# Side-chain swaps in a minibinder against an ArsR family regulator

The target was a DNA-binding transcriptional regulator of the ArsR family from an unclassified Ochrobactrum.

Target sequence: MSENDIFKALADPTRRAIYEKLATGSLNASALREGMEISQPAMSQHLAVLRGASLVREEKRGRFVNYEVDPDGLALMAQWLMKYRAYWPARIDALKDLLKDMDQ

Starting binder sequence: SKLAEEVLEKFREAIAVMKEVAKNDPEFQEYLKERQEIYRRVRGDSGISDRLLRKILPVVSLIKELSEVAAFILRILNQ

Folding the sequences together gives this model.
Amino acid sequence: MSENDIFKALADPTRRAIYEKLATGSLNASALREGMEISQPAMSQHLAVLRGASLVREEKRGRFVNYEVDPDGLALMAQWLMKYRAYWPARIDALKDLLKDMDQ
Amino acid sequence: SKLAEEVLEKFREAIAVMKEVAKNDPEFQEYLKERQEIYRRVRGDSGISDRLLRKILPVVSLIKELSEVAAFILRILNQ
């Protein structure tokens, strides 16, 4: 999985909220939805994206599925943050160049 | 115009988040200080065309999203 998967997964504030709930403990999809106004299909889709980014993993307990944070995701998030610091200056410089065209 | 105000507000928010991410990095903080001057210059210019603002808005929106993700990750890693 690439660092781009991390950004895509965490750009959505709902997925950030889901991750934070799971950071406090393992939960099934029904418990995750408590206090969130999202449908069961939407939650399932969010969890699939988080799993695809290695941020969340399934824990199967018999016929029930719980979700928990994936420890591998911490290293990937740290790696993305390091690239973000290198990425920021270039994007701000691009914006600076656009704004110079207004300074006639 | 409403578009100009939207662009400026998103840029201001991005700068604020960026300062939070970099608050313990003095070299990066000095770098950001130079970029805050961009915000002040744009804020003082009332003649920005809609065509130019439409080119800027996607860049500012991306910067804002990146800043939000960076702030989130930093919060998680510091727990």

All structures and effects on binding were computed, not measured, and are at best plausible estimates.

## 1. Mutant I76R

The swap I76R put arginine in place of Ile76, which lay on binder helix 3 against the target's Tyr19. In this model, it appeared to leave the binder far worse at binding than the starting design, which remained the running best. The mutant could not be placed reliably on the target, so its contacts were unknown. A charged side chain was probably a poor substitute for compact hydrocarbon against the aromatic ring.

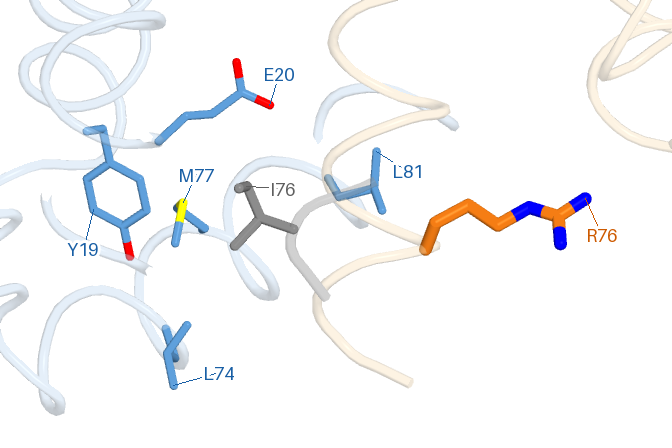
I76R laid onto the earlier pose, with the old side chain in gray, the new one in orange, and target residues Tyr19, Glu20, Leu74, Met77 and Leu81 in blue. Only one of the repeated predictions is pictured each time, with dashes for its possible hydrogen bonds; the description keeps to bonds found in a majority of the models.

## 2. Mutant F72L

One turn back along binder helix 3, F72L replaced a ring that touched the target's Leu10, Arg16, Tyr19 and Glu20. The variant behaved in prediction as a severely compromised binder and was discarded. No trustworthy arrangement of the complex emerged. Since leucine is also hydrophobic, the site seemed to need the reach and flat surface of phenylalanine.

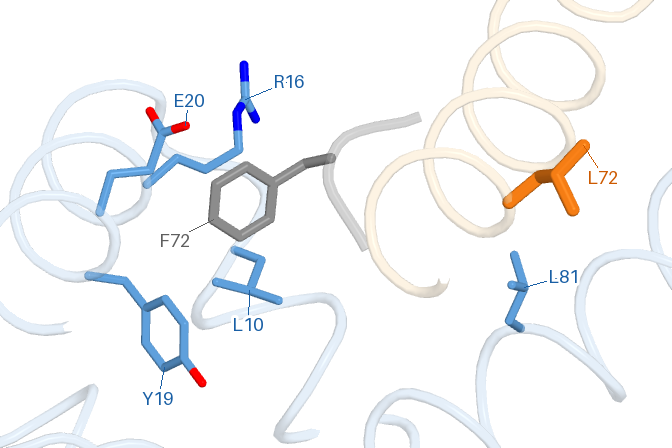
F72L superimposed on the earlier pose, among target residues Leu10, Arg16, Tyr19, Glu20 and Leu81.

## 3. Mutant I48V

Ile48, in the loop between binder helices 2 and 3, rested on the target's Met102. Following I48V, the modelled complex showed impaired binding, and isoleucine was retained. Val48 kept no consistent contact with the target, suggesting that a side chain one carbon shorter could no longer reach the methionine.

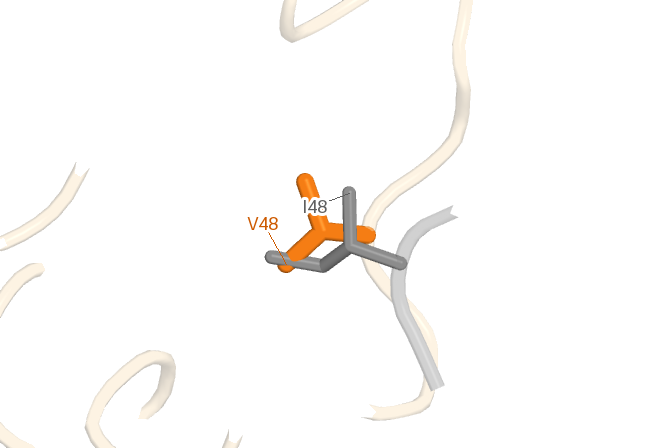
I48V, with the old binder laid onto the new pose and no target residue drawn.

## 4. Mutant E68Q

E68Q neutralized Glu68 on binder helix 3, which formed a salt bridge with the target's Arg16. The predicted grip of this variant loosened sharply, and the swap was dropped. Its position on the target was uncertain. Glutamine preserves the shape of glutamate without its charge, so the starting design, at least, may have depended on that ion pair to hold its place.

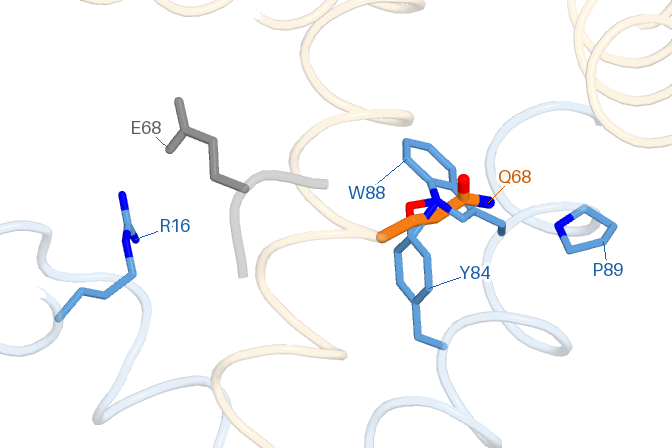
E68Q overlaid on the earlier pose, with target residues Arg16, Tyr84, Trp88 and Pro89.

## 5. Mutant V69Y

Val69 of binder helix 3 sat among the target's Phe7, Leu10, Ala11 and Trp80. As modelled, V69Y left the binder much worse at binding, and the running best stood. No dependable contacts could be assigned to Tyr69. The likeliest explanation was steric, since a hydrophobic hollow that fits valine has little room for a phenol ring.

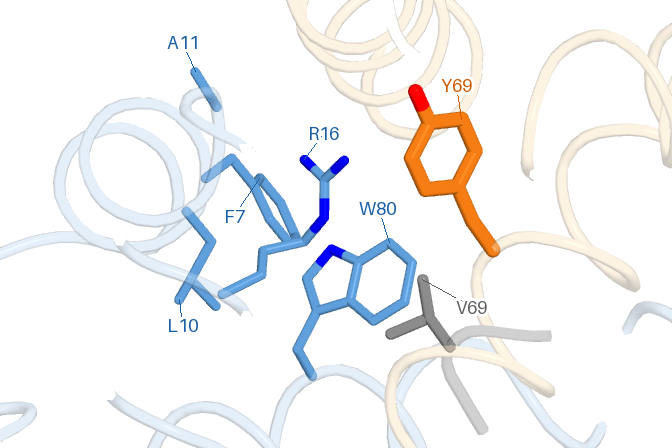
V69Y with target residues Phe7, Leu10, Ala11, Arg16 and Trp80.

## 6. Mutant L66E

L66E introduced an acid on binder helix 3, where Leu66 met the target's aromatic Phe7, Trp80, Tyr84 and Tyr87. The variant was predicted to behave as an improved binder and became the running best.

Glu66 still lay against Phe7 and Tyr84, gave up Trp80 and Tyr87, and formed a salt bridge with the target's Arg91. Elsewhere, binder Tyr31 gained contact with target Trp88. Glutamate probably suited this spot because its methylene groups could preserve some aromatic packing while its carboxylate reached the nearby positive charge.

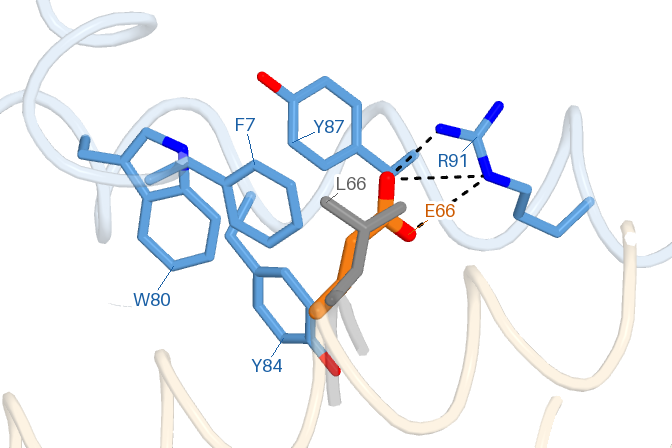
L66E beside target residues Phe7, Trp80, Tyr84, Tyr87 and Arg91.

## 7. Mutant R41Q

Arg41, on binder helix 2, leaned on the target's Leu99. Following R41Q, the computed complex showed essentially unchanged binding, and the swap was not kept. Gln41 only grazed Leu99, which implied that the packing of the longer arginine had contributed little.

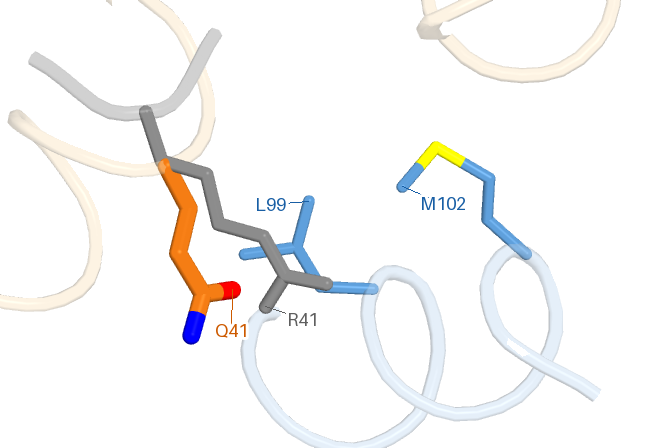
R41Q near target residues Leu99 and Met102.

## 8. Mutant L62Q

L62Q placed a polar amide on binder helix 3, where Leu62 touched the target's Phe7 and Arg91. The variant's modelled grip neither tightened nor loosened appreciably, so leucine stayed. Gln62 made only glancing contact with both partners, suggesting that close packing here was dispensable.

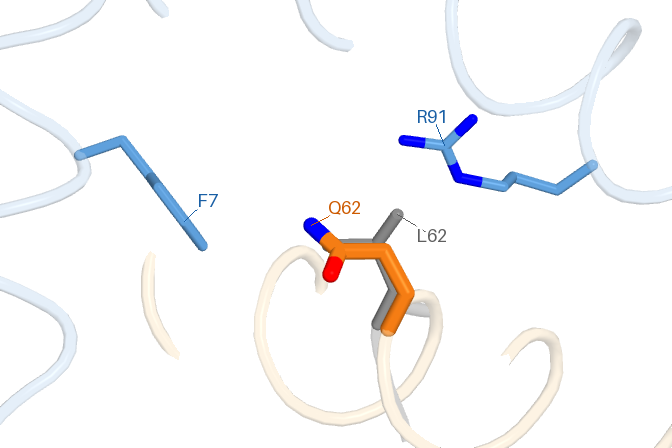
L62Q with target residues Phe7 and Arg91.

## 9. Mutant I63M

In the running best, Ile63 of binder helix 3 contacted the target's Arg91 and Leu95. In this model, I63M appeared to make the binder better at binding, and it was carried forward with L66E.

Met63 kept both partners and also reached target Trp88. On binder helix 1, Phe11, Ile15 and Met18 gained contacts with the target's Ile92, Trp88 and Tyr84, respectively. The longer, unbranched methionine may have let the helices settle more closely against this largely hydrophobic face.

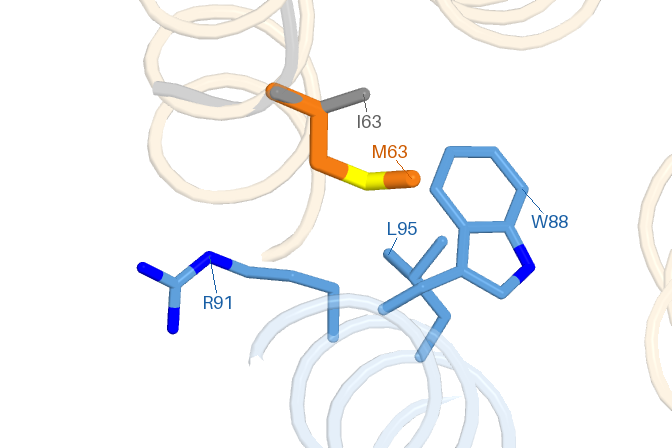
I63M alongside target residues Trp88, Arg91 and Leu95.

## 10. Mutant R35L

R35L altered Arg35 on binder helix 2, a residue with no persistent target contact. The variant behaved in prediction as a greatly improved binder, and L66E/I63M/R35L became the running best.

Leu35 itself merely brushed target Leu95, too little to explain the result. Elsewhere, binder Val21 met target Trp88, binder Phe28 met target Tyr84, and binder Glu27 formed a salt bridge with target Arg85, while the helix 1 contacts gained with I63M disappeared. Exchanging a long, charged side chain for a hydrophobic one perhaps allowed the binder to seat itself differently.

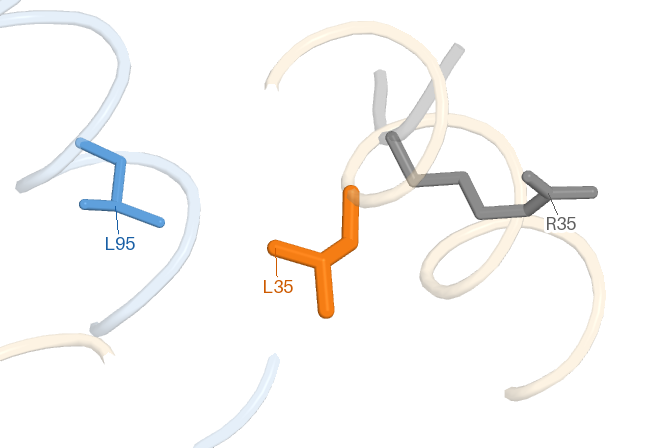
R35L and target residue Leu95.

## 11. Mutant E65D

Glu65 of binder helix 3 lay against the target's Phe7. Following E65D, the complex showed about the same predicted binding, and the running best was retained. Asp65 still touched Phe7, so the length of the acid seemed unimportant. Binder Glu68 recovered its salt bridge with target Arg16, which had lapsed in the running best, without evident benefit.

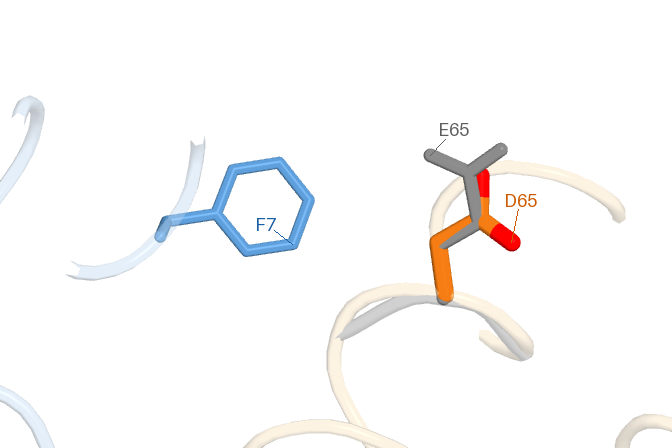
E65D next to target residue Phe7.

## 12. Mutant F28L

F28L removed a ring from binder helix 2 that contacted the target's Tyr84, Arg85 and Trp88. The computed grip of the variant was neither clearly tighter nor looser, and the swap was set aside. Leu28 lost Tyr84 but held Arg85 and Trp88, so a smaller hydrophobic group apparently sufficed here.

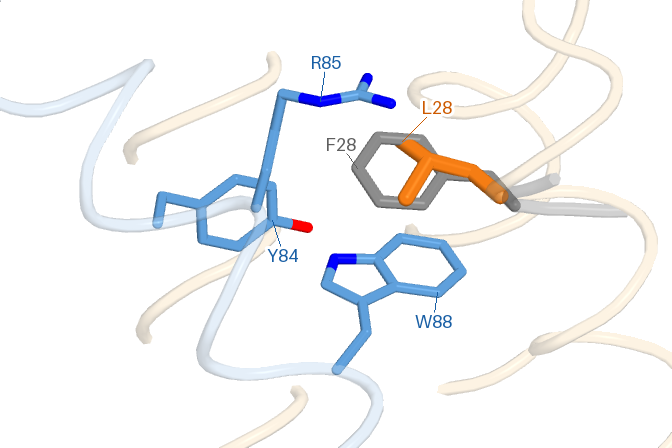
F28L with target residues Tyr84, Arg85 and Trp88.

## 13. Mutant A70P

Ala70, within binder helix 3, faced the target's Trp80 and Tyr84. In the model, A70P left the binder worse at binding, and alanine was kept.

Pro70 touched the same rings. However, binder Val21, Glu27 and Leu62 lost their respective contacts with target Tyr84, Arg85 and Phe7. In exchange, binder Ser67 gained a hydrogen bond to target Trp88, and binder Glu68 a salt bridge to target Arg16. Proline cannot donate a backbone hydrogen bond, and it may have distorted the helix enough to disturb distant packing.

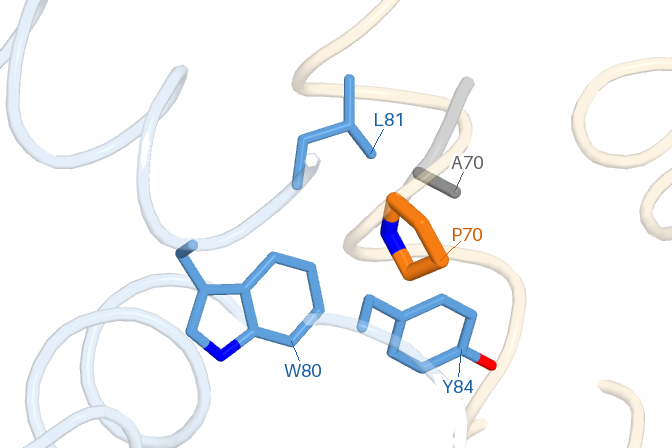
A70P beside target residues Trp80, Leu81 and Tyr84.

## 14. Mutant E66L

E66L restored the original leucine on binder helix 3, where Glu66 now touched the target's Phe7, Tyr84 and Tyr87 and paired with its Arg91. The variant was predicted to behave as a compromised binder, so glutamate remained.

Leu66 regained target Trp80 but could not form the salt bridge, and binder Val59 and Leu62 also lost contact with Arg91. Glutamate had thus been preferred in two backgrounds, supporting the inference that engaging Arg91 was worth more than extra aromatic packing.

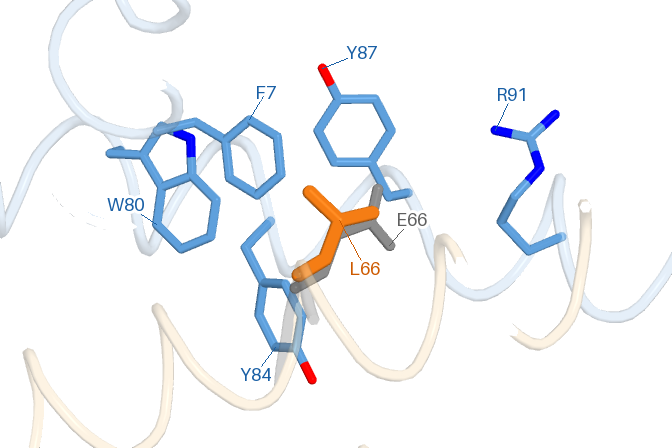
E66L among target residues Phe7, Trp80, Tyr84, Tyr87 and Arg91.

## 15. Mutant R41N

By this stage, Arg41 on binder helix 2 both touched target Leu99 and formed a salt bridge with target Asp103. Following R41N, the modelled complex showed little change in binding, and arginine stayed. Asn41 had no stable target contact, while binder Ile38 picked up target Lys96. Together with R41Q, this suggested that the position mattered little, perhaps because ion pairs at the edge of an interface compete with water.

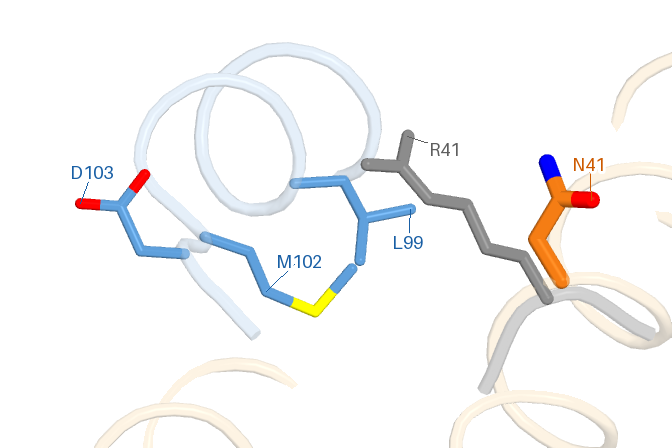
R41N with target residues Leu99, Met102 and Asp103.

## 16. Mutant Y31W

Y31W enlarged a ring on binder helix 2 that rested on the target's Trp88, Pro89 and Ile92. The variant's predicted grip stayed about level with that of the running best, which was kept. Trp31 held the same partners, while binder Glu34 lost contact with target Ile92. The site seemed to accommodate the larger ring without offering it anything new.

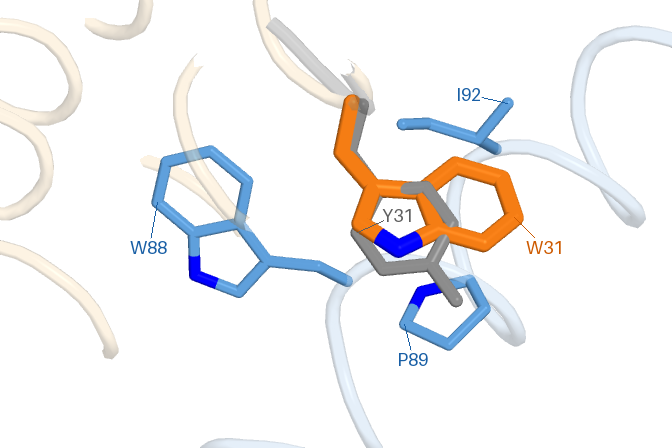
Y31W against target residues Trp88, Pro89 and Ile92.

## 17. Mutant E68K

E68K reversed the charge of Glu68 on binder helix 3, which now only skimmed the target's Arg16. In this model, the swap appeared to leave the binder no better or worse at binding, and it was not adopted.

Lys68 sat close to the like-charged Arg16 with no evident penalty, although the milder E68Q had been very damaging in the starting design. A plausible reading was that the early interface relied on this salt bridge, whereas the later one had enough support elsewhere.

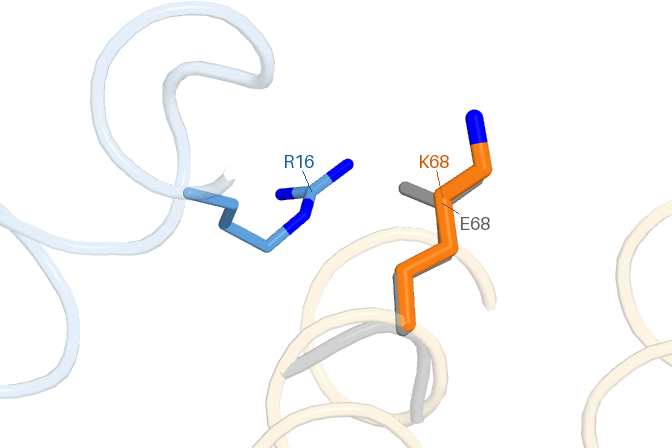
E68K and target residue Arg16.

## 18. Mutant M63K

M63K placed a positive charge on binder helix 3, where the only firm partner left to Met63 was the target's Arg91. The variant behaved as a poorer binder in prediction and was rejected.

Lys63 made no lasting target contact. Binder Val21, Glu27 and Phe28 lost the contacts gained with R35L, although binder Leu35 reached target Trp88 and binder Glu68 paired with target Arg16. Lysine is long and flexible like methionine, so its charge, close to Arg91, was the probable cause.

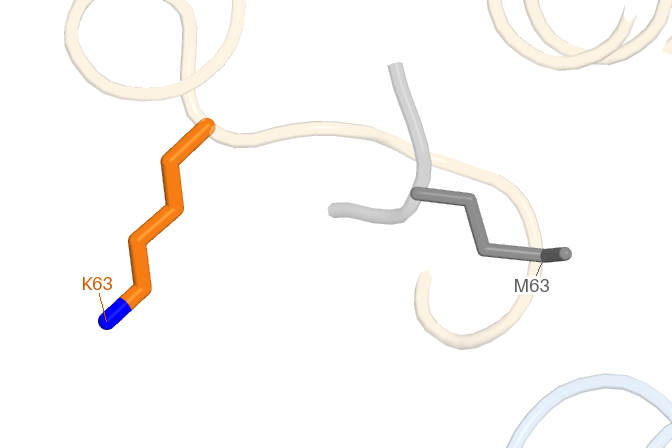
M63K, with the old binder superimposed on the new pose and no target residue drawn.

## 19. Mutant K55R

Lys55, early in binder helix 3, lay against the target's Leu98. Following K55R, the computed complex showed practically unchanged binding, and lysine was retained. Arg55 kept the Leu98 contact, while binder Leu62 parted from target Phe7. Either residue could presumably offer its aliphatic stem to Leu98.

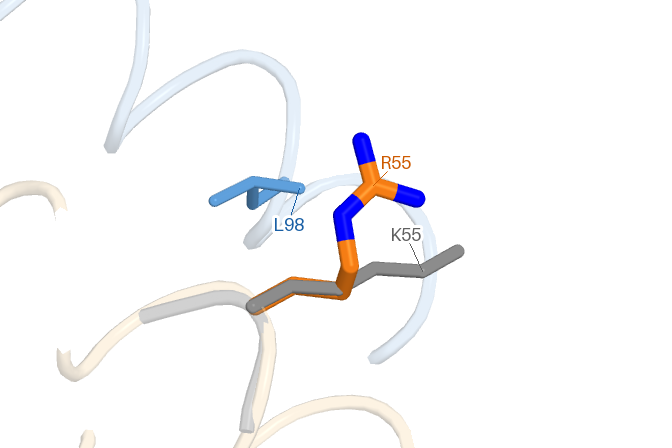
K55R beside target residue Leu98.

## 20. The best design and what the target favored

The best design overall was R35L/I63M/L66E, which had a confidently modelled interface and was predicted to bind far better than the starting design.

Final binder sequence: SKLAEEVLEKFREAIAVMKEVAKNDPEFQEYLKELQEIYRRVRGDSGISDRLLRKILPVVSLMKEESEVAAFILRILNQ

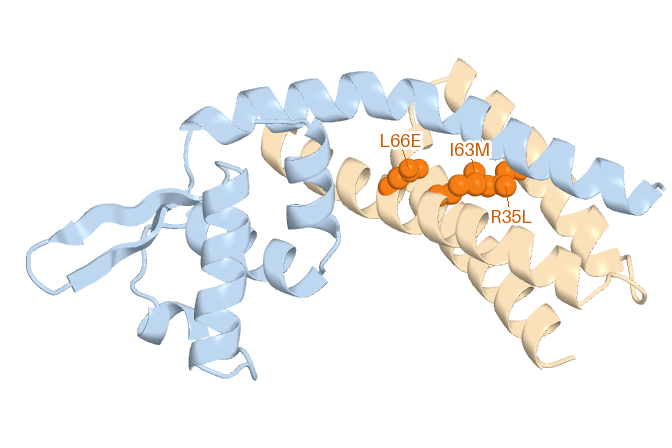
The whole final complex, with the target in pale blue, the binder in pale orange, and the side chains that differ from the start as orange spheres.

The predictions favored a closely fitted hydrophobic face on binder helix 3: a small side chain at 69 between the target's Phe7, Leu10, Ala11 and Trp80, an aromatic ring at 72 against its Leu10 and Tyr19, and an aliphatic residue at 76 on its Tyr19. In the binder loop, position 48 appeared to need the length of isoleucine to reach target Met102. These preferences each rested on one swap in the starting design, and binder position 68 suggested that such sensitivity could depend on the background.

The predicted gains came from glutamate at binder position 66, paired with target Arg91, from flexible, uncharged methionine at 63, and from leucine at 35, which probably acted indirectly by adjusting the fit around the target's Tyr84, Arg85 and Trp88. Binder positions 28, 31, 41, 55, 62 and 65 tolerated the swaps tried without benefit. In the binder, the predictions disfavored positive charge at 63 or 76, a bulky ring at 69, proline at 70, smaller side chains at 48 or 72, and leucine in place of the acid at 66.